The target was an AlpA family transcriptional regulator from Bradyrhizobium.

Target sequence: MSEVLYLKSAQVRARYGGASDMWIVRRMRDDGFPEPVYFGAQRFWRERDLVTWEKQQIKSPKERPARDMRRVRAAKKVVRA

Starting antibody Fv, numbered sequentially along each chain: VH: QVQLQESGPGLVAPSQSLSITCTVSGFDLDLFFVNWVRQPPGKGLEWLGMIRGSGSITYNSALKSRLSISKDNSKSQVFLKMNSLHTDDTARYYCARADPRNMKYWGQGTTVTVSS VL: DIVLTQSPASLSASVGETVTITCRASGNINNNLAWYQQKQGKSPQLLVYYADELEDGVPSRFSGSGSGTQYSLKINSLQPDDFGSYYCQHTLSPFTFGGGTKLEIK

Backbone model:
């Protein structure tokens, strides 16, 4: 039986280089980022769902655009502009 | 509770257009992908396309010239339009929500018959 | 576009048997493969995602395996409720389904 680890929003944002809440919203809108689970009013993510999502973002060389390094750098930016 | 329900015309003549509406509840169309899938009688599943939370769309390459997917977030509805119908387009049409990329939630489907 | 070749197209088996259905991709899909079950007259239901992850609520007698271009769904100890059609699907856009496998009672 594997242990279920839940991460709150601050931990998820830190996992992705200090990303914003809006970054999470954008990943859901375009990249299928996992839906949170609610305990009360607070959002949590299962770590295994994040791990699965991360594996799905690692594309073969055939699928990866030559300029995709801008997306990696953009994922580290504070999204307020 | 996530729910999807398709409604369509039932019977359509060849060369005409098909329009199907997927009405959703229990989730925000702004945040999730909705896929369209069809299944001809006695045959397998065929993916038609998807619309992302952002509104960007990917279509089945072989059918792209005849397909149009759109949505109205305020009505919780996703639309499929297919032009230039043939009898081979007779099928049960489904909408399904991805989570994250797998079609976990499906509607019951609606049957469309293309016949003169 | 990546083509999925699913085999066999149909399969007869008895309750209690173990069966294996295969799905071959025309290019490496990096475990981005799902398996669905469809019972006659019903919508498809997700069984397995990311090649070997079992969807919540699916019995443990179902298991997925494979990597690269070769994937399998195994059903141990078949139950009456397991008869129907099975489809693989890759989840690299644009998505494609395999041709399906009809599993019938012998």
């Amino acid at each position: 039986m594997s242990e279920v680890l839940y991460l709150k929003s601050a931990q998820v944002r830190a996992r992705y280089g200090g990303a914003s809440d809006m970054w999470i919203v954008r990943r859901m809108r375009d990249d299928g980022f996992p839906e949170p689970v609610y305990f009360g009013a607070q959002r949590f993510w299962r770590e295994r769902d994040l791990v699965t999502w991360e594996k799905q973002q690692i594309k073969s060389p055939k699928e990866r655009p030559a300029r995709d390094m801008r997306r990696v750098r953009a994922a580290k930016k504070v999204v307020r502009a | 509770q996530v729910q999807l329900q398709e409604s369509g015309p039932g019977l359509v003549a060849p060369s005409q257009s098909l329009s199907i509406t997927c009405t959703v509840s229990g989730f925000d169309l702004d945040l999730f992908f909705v896929n369209w899938v069809r299944q001809p009688p006695g045959k397998g599943l065929e993916w038609l396309g998807m619309i992302r939370g952002s509104g960007s769309i990917t279509y089945n390459s072989a059918l792209k010239s005849r397909l149009s997917i759109s949505k109205d977030n305020s009505k919780s509805q996703v639309f499929l339009k297919m032009n230039s119908l043939h009898t081979d387009d007779t099928a049960r049409y489904y909408c399904a929500r991805a989570d994250p990329r797998n079609m976990k939630y499906w509607g019951q489907g609606t049957t469309v018959t293309v016949s003169s | 576009d990546i083509v999925l070749t699913q085999s066999p197209a149909s399969l007869s088996a008895s309750v209690g048997e173990t069966v294996t259905i295969t799905c071959r991709a025309s290019g490496n899909i990096n475990n981005n493969l799902a398996w669905y079950q469809q019972k006659q007259g019903k919508s498809p239901q997700l069984l397995v995602y990311y090649a070997d992850e079992l969807e919540d609520g699916v019995p443990s007698r179902f298991s997925g395996s494979g990597s690269g271009t070769q994937y399998s769904l195994k059903i141990n100890s078949l139950q009456p409720d397991d008869f129907g059609s099975y489809y693989c699907q890759h989840t690299l856009s644009p998505f494609t389904f395999g041709g399906g496998t009809k599993l019938e009672i012998k």

All structures and binding effects described here were computational predictions, not measurements.

## Mutant 1

With light-chain Tyr49 to Phe and Tyr50 to Pro, the complex was predicted to form far less readily. Tyr49 had rested against target Thr52, and Tyr50 against target Thr52, Lys55 and Gln56. The mutant could not be placed reliably on the target. Proline removes an aromatic face and constrains the backbone, making it the likelier culprit, although the mutations were not separated. The starting design remained the running best.

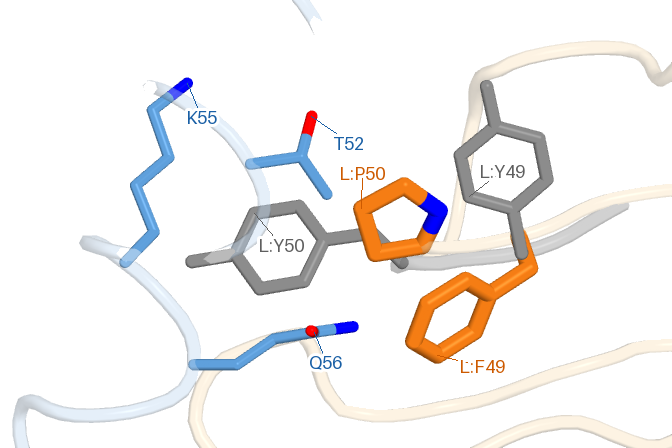
Light-chain Tyr49 to Phe and Tyr50 to Pro are overlaid on the earlier pose near target Thr52, Lys55 and Gln56, with old side chains gray, new ones orange and target residues blue. These views use one predicted model apiece and draw its polar contacts as dashes; some don't hold up in repeat predictions, and the text doesn't count them.

## Mutant 2

Heavy-chain Phe32 to His and Phe33 to Lys gave much weaker computed binding and were discarded. Phe32 had packed against target Met28 and Glu35, and Phe33 against target Asp30 and Asp31. Again, no dependable binding mode emerged. Despite the nearby acids, aromatic packing may have mattered more here than polarity or positive charge.

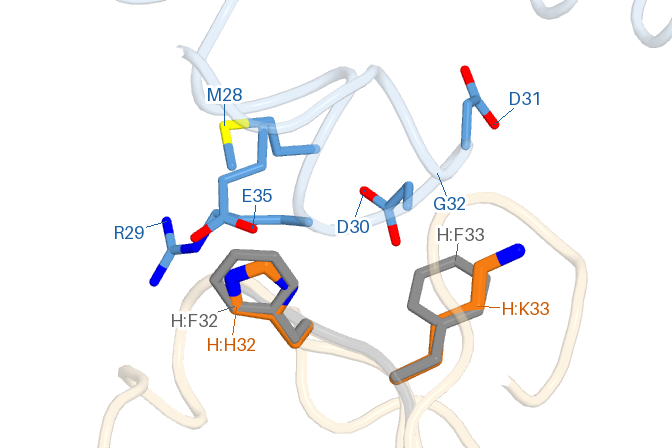
Heavy-chain Phe32 to His and Phe33 to Lys are overlaid on the earlier pose near target Met28, Asp30, Asp31 and Glu35.

## Mutant 3

For heavy-chain Pro100 to Leu, predicted binding rose sharply. Proline had contacted only target Gly32. Leucine reached target Pro34, Asp49 and Trp53 and made a backbone hydrogen bond to target Gln56, while heavy-chain Asp99 gained a hydrogen bond to the backbone of target Glu35. The longer nonpolar side chain probably filled a partly hydrophobic site beyond proline's reach. This mutant became the running best.

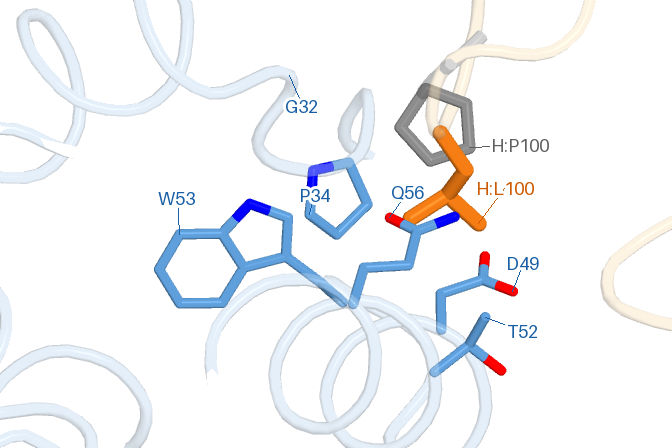
Heavy-chain Pro100 to Leu is shown with target Gly32, Pro34, Asp49, Trp53 and Gln56.

## Mutant 4

With heavy-chain Phe32 to Tyr and light-chain Leu92 to Tyr, modelled affinity was higher than that of the running best. Tyr32 preserved the packing against target Met28 and Glu35. Leu92 had only grazed target Glu63, whereas Tyr92 hydrogen-bonded to the backbone of target Ile58 and lay against target Ser60. Elsewhere, heavy-chain Tyr105 gained a hydrogen bond to target Glu35, and heavy-chain Arg101 approached the similarly charged target Lys59. Tyrosine's ring and hydroxyl plausibly suited the target loop near Ser60, but neither mutation was tested alone. Both were carried forward.

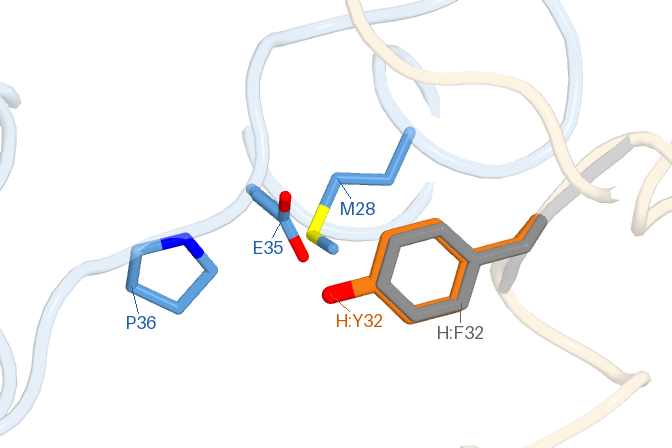
Heavy-chain Phe32 to Tyr is shown with target Met28, Glu35 and Pro36.

## Mutant 5

Heavy-chain Arg52 to Lys and Ser56 to Lys were together classed as affinity-enhancing in the prediction. Lys52 kept arginine's packing against target Asp30 and added a hydrogen bond to its backbone. Ser56 had made no persistent contact, but Lys56 formed a salt bridge with the same aspartate. The pair probably complemented this acidic site better, and both entered the running best.

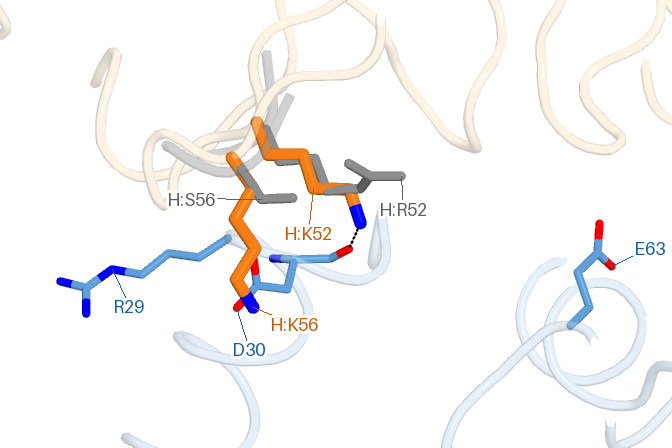
Heavy-chain Arg52 to Lys and Ser56 to Lys are shown with target Arg29, Asp30 and Glu63.

## Mutant 6

After heavy-chain Asp30 to Thr, the complex was expected to form about as readily as before. The salt bridge to target Arg29 gave way to a marginal contact, while light-chain Tyr49 gained a hydrogen bond to target Asp49. The bridge appeared dispensable, perhaps because such charge pairs compete with water. The running best was unchanged.

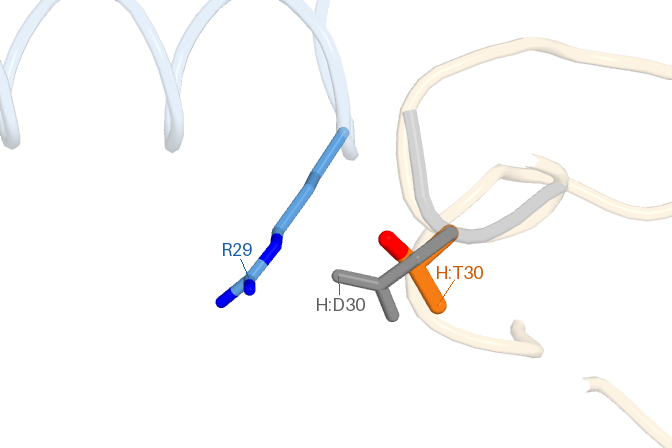
Heavy-chain Asp30 to Thr is shown with target Arg29.

## Mutant 7

Heavy-chain Asn102 to Trp and light-chain Ser93 to Arg yielded weaker computed binding and were dropped. Tryptophan packed against target Gln56, which asparagine had only brushed, and light-chain position 93 stayed out of steady contact. The salt bridge from light-chain Glu53 to target Arg48 disappeared. These contacts did not clearly explain the decline.

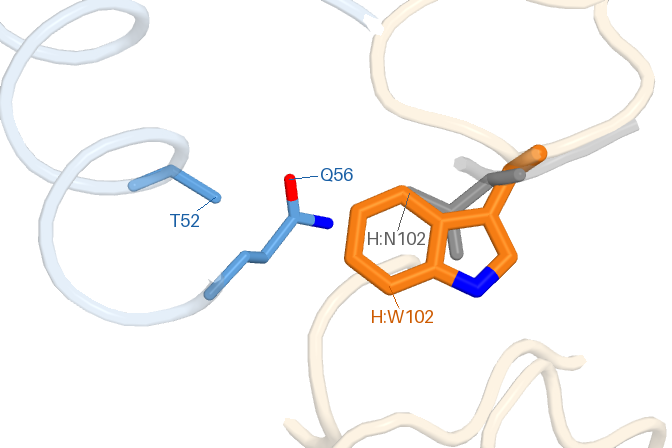
Heavy-chain Asn102 to Trp is shown with target Thr52 and Gln56.

## Mutant 8

For heavy-chain Arg101 to Leu and light-chain Glu53 to Leu, predicted binding was essentially flat. Arg101 had skimmed target Asp31, Gln56 and Gln57, and Leu101 was similarly peripheral, near target Gly32 and Gln56. Leu53 replaced the salt bridge to target Arg48 with packing. Elsewhere, heavy-chain Phe33 met target Arg29 and light-chain Tyr49 hydrogen-bonded to target Asp49, but heavy-chain Asp99 also neared that acid. Gains and losses may have cancelled, and neither mutation was kept.

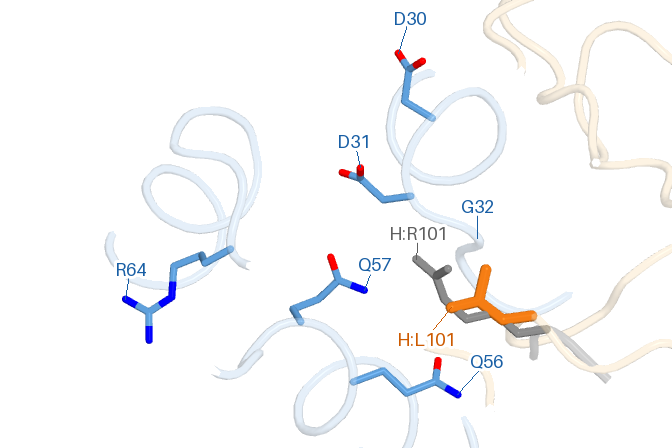
Heavy-chain Arg101 to Leu is shown with target Asp31, Gly32, Gln56 and Gln57.

## Mutant 9

With heavy-chain Asp30 to Thr and Arg101 to Leu, modelled affinity roughly matched that of the running best, which was retained. Salt bridges to target Arg29 and Arg48 were lost, Leu101 stayed peripheral, and heavy-chain Asp99 again approached target Asp49. Possible compensation came from light-chain Asn30 packing against target Lys59 and light-chain Tyr92 hydrogen-bonding to target Ser60.

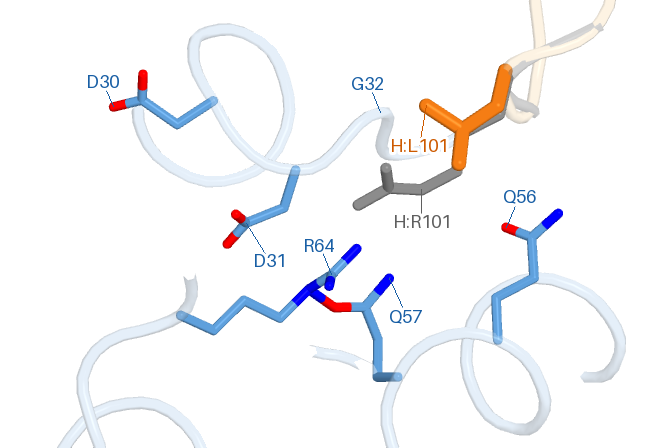
Heavy-chain Arg101 to Leu is shown with target Asp31, Gly32, Gln56 and Gln57.

## Mutant 10

Heavy-chain Asp30 to Thr with light-chain Pro94 to Glu was predicted to be about affinity-neutral and was not adopted. Threonine again gave up the bridge to target Arg29. Neither residue at light-chain position 94 engaged the target consistently, so the new charge apparently had no partner there.

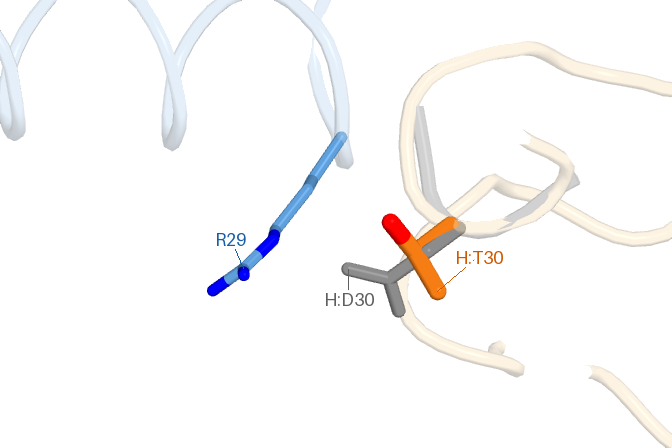
Heavy-chain Asp30 to Thr is shown with target Arg29.

## Mutant 11

With heavy-chain Thr58 to Ser and Met103 to Pro, the complex was predicted to form about as readily as with the running best, which stood. Neither position had a lasting target contact before or after, which probably explained the tolerance. Light-chain Tyr49 again gained its hydrogen bond to target Asp49, without evident benefit.

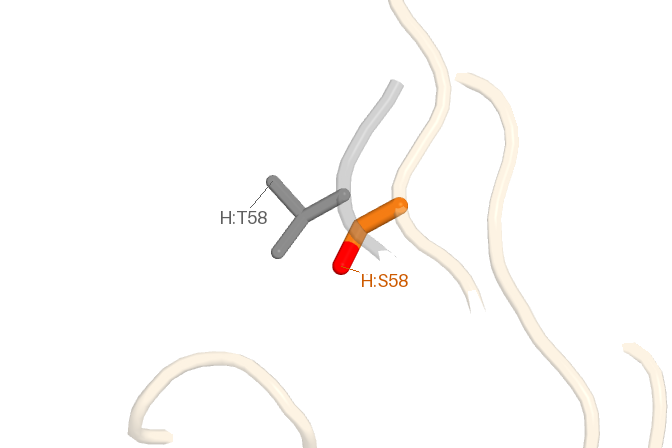
Heavy-chain Thr58 to Ser is shown with no target residue close enough to be drawn.

## Mutant 12

Light-chain Glu53 to Leu alone left computed binding essentially unaltered and was not kept. The bridge to target Arg48 became glancing contacts with target Arg48 and Thr52. Hydrogen bonds appeared from light-chain Tyr49 to target Asp49 and from the backbone of light-chain Leu54 to target Arg48. The bridge thus seemed replaceable, and its loss alone was unlikely to explain mutant 7.

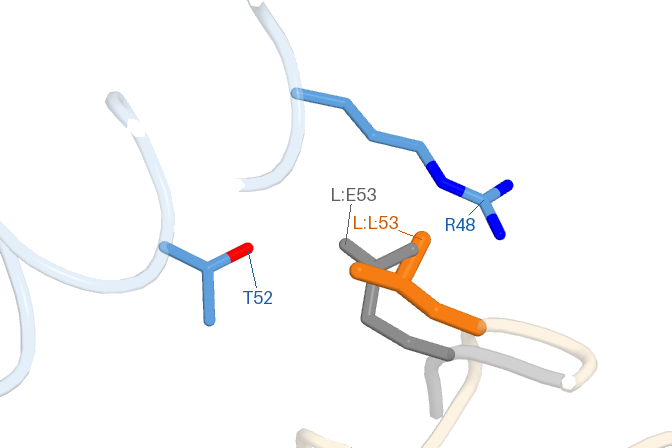
Light-chain Glu53 to Leu is shown with target Arg48 and Thr52.

## Mutant 13

For heavy-chain Arg101 to Leu and Met103 to Pro, predicted binding stayed about level. Leucine now packed against target Gln56, where arginine had made only slight contact, while position 103 remained disengaged. Light-chain Glu53 lost its bridge to target Arg48. Neither heavy-chain side chain appeared critical, and the running best was retained.

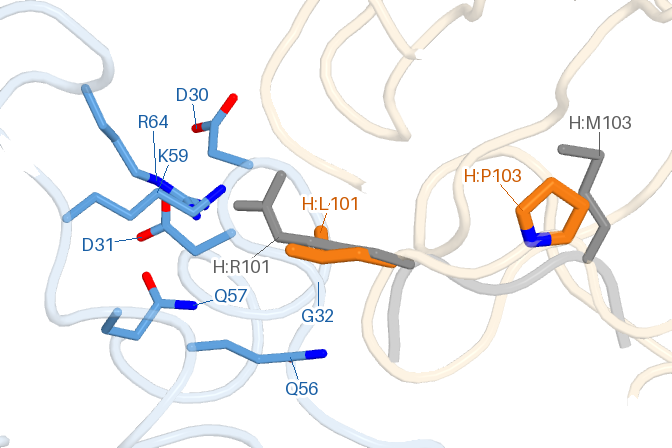
Heavy-chain Arg101 to Leu and Met103 to Pro are shown with target Asp31, Gly32, Gln56 and Gln57.

## Mutant 14

With heavy-chain Phe33 to Leu and light-chain Tyr49 to Ala, modelled affinity fell far below that of the running best. Phe33 had covered target Asp30, Asp31 and Gly32, and Tyr49 had rested on target Thr52. Neither smaller replacement maintained contact, and new packing and a hydrogen bond from light-chain Glu53 to target Thr52 did not compensate. At least one ring was probably needed, and both mutations were rejected.

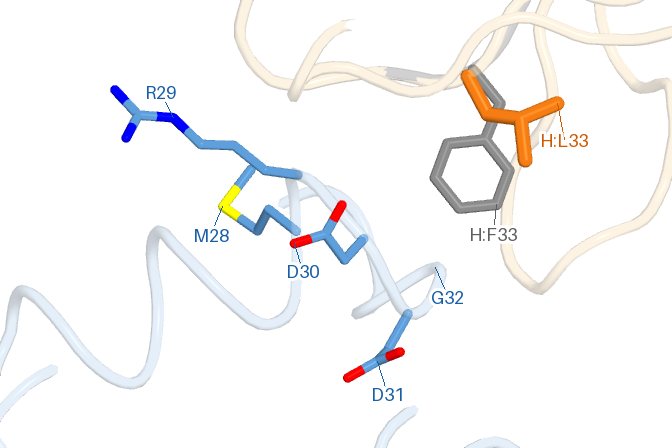
Heavy-chain Phe33 to Leu is shown with target Asp30, Asp31 and Gly32.

## Mutant 15

Heavy-chain Gly53 to His and light-chain Tyr92 to Lys were predicted to be strongly affinity-reducing and were discarded. Gly53 had formed a backbone-to-backbone hydrogen bond with target Arg29, and Tyr92 packed against target Lys59 in the running best. The mutant's placement was uncertain. Histidine might have obstructed the close backbone approach, or the new lysine might have repelled target Lys59.

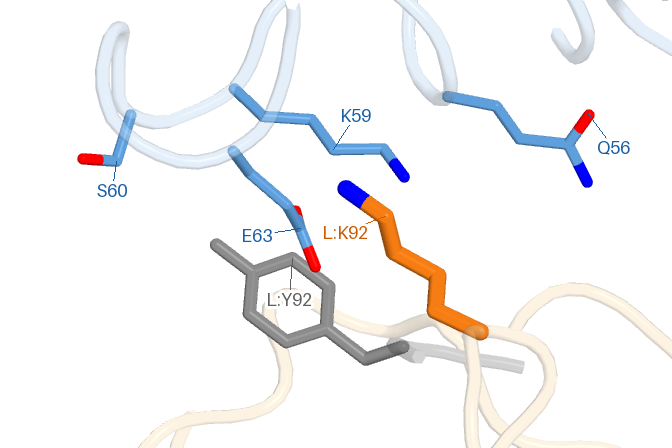
Light-chain Tyr92 to Lys is overlaid on the earlier pose near target Gln56, Lys59, Ser60 and Glu63.

## Final design and target preferences

Mutant 5 was the best overall, with a confidently modelled interface and far stronger predicted binding than the starting design. It carried heavy-chain Phe32 to Tyr, Arg52 to Lys, Ser56 to Lys and Pro100 to Leu, plus light-chain Leu92 to Tyr.

Final sequence: VH: QVQLQESGPGLVAPSQSLSITCTVSGFDLDLYFVNWVRQPPGKGLEWLGMIKGSGKITYNSALKSRLSISKDNSKSQVFLKMNSLHTDDTARYYCARADLRNMKYWGQGTTVTVSS VL: DIVLTQSPASLSASVGETVTITCRASGNINNNLAWYQQKQGKSPQLLVYYADELEDGVPSRFSGSGSGTQYSLKINSLQPDDFGSYYCQHTYSPFTFGGGTKLEIK

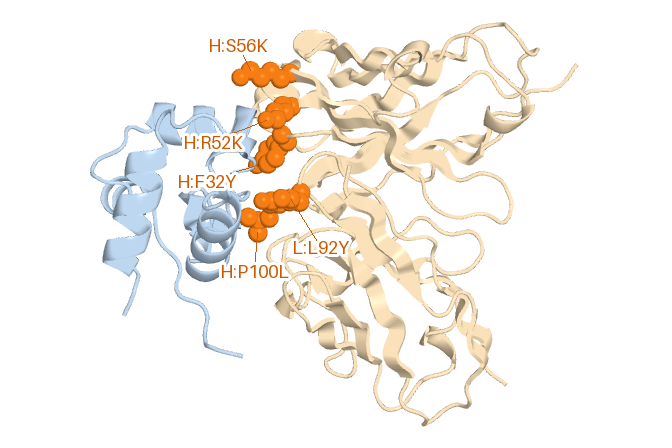
The final complex is shown with the target pale blue, the binder pale orange and side chains that differ from the start as orange spheres.

The predictions most clearly favored a nonpolar leucine at heavy-chain position 100, against target Pro34 and Trp53. They also favored lysines at heavy-chain positions 52 and 56 around target Asp30, with Gly53 and Ser54 holding the backbone of target Arg29. Heavy-chain Arg97, Lys104 and Tyr105 supplied positive charge and hydrogen bonding to target Glu35, although none was varied.

Aromatic residues were favored at heavy-chain positions 32 and 33, over target Met28 to Glu35, at light-chain positions 49 and 50, along the target helix bearing Thr52 and Gln56, and at light-chain position 92, beside target Lys59. The salt bridges from heavy-chain Asp30 and light-chain Glu53 were individually optional, and mutations outside the contact surface brought no evident gain. Judging from paired mutations, the predictions argued against replacing these aromatic residues with small, charged or proline side chains, enlarging heavy-chain Gly53, or combining heavy-chain Trp102 with light-chain Arg93.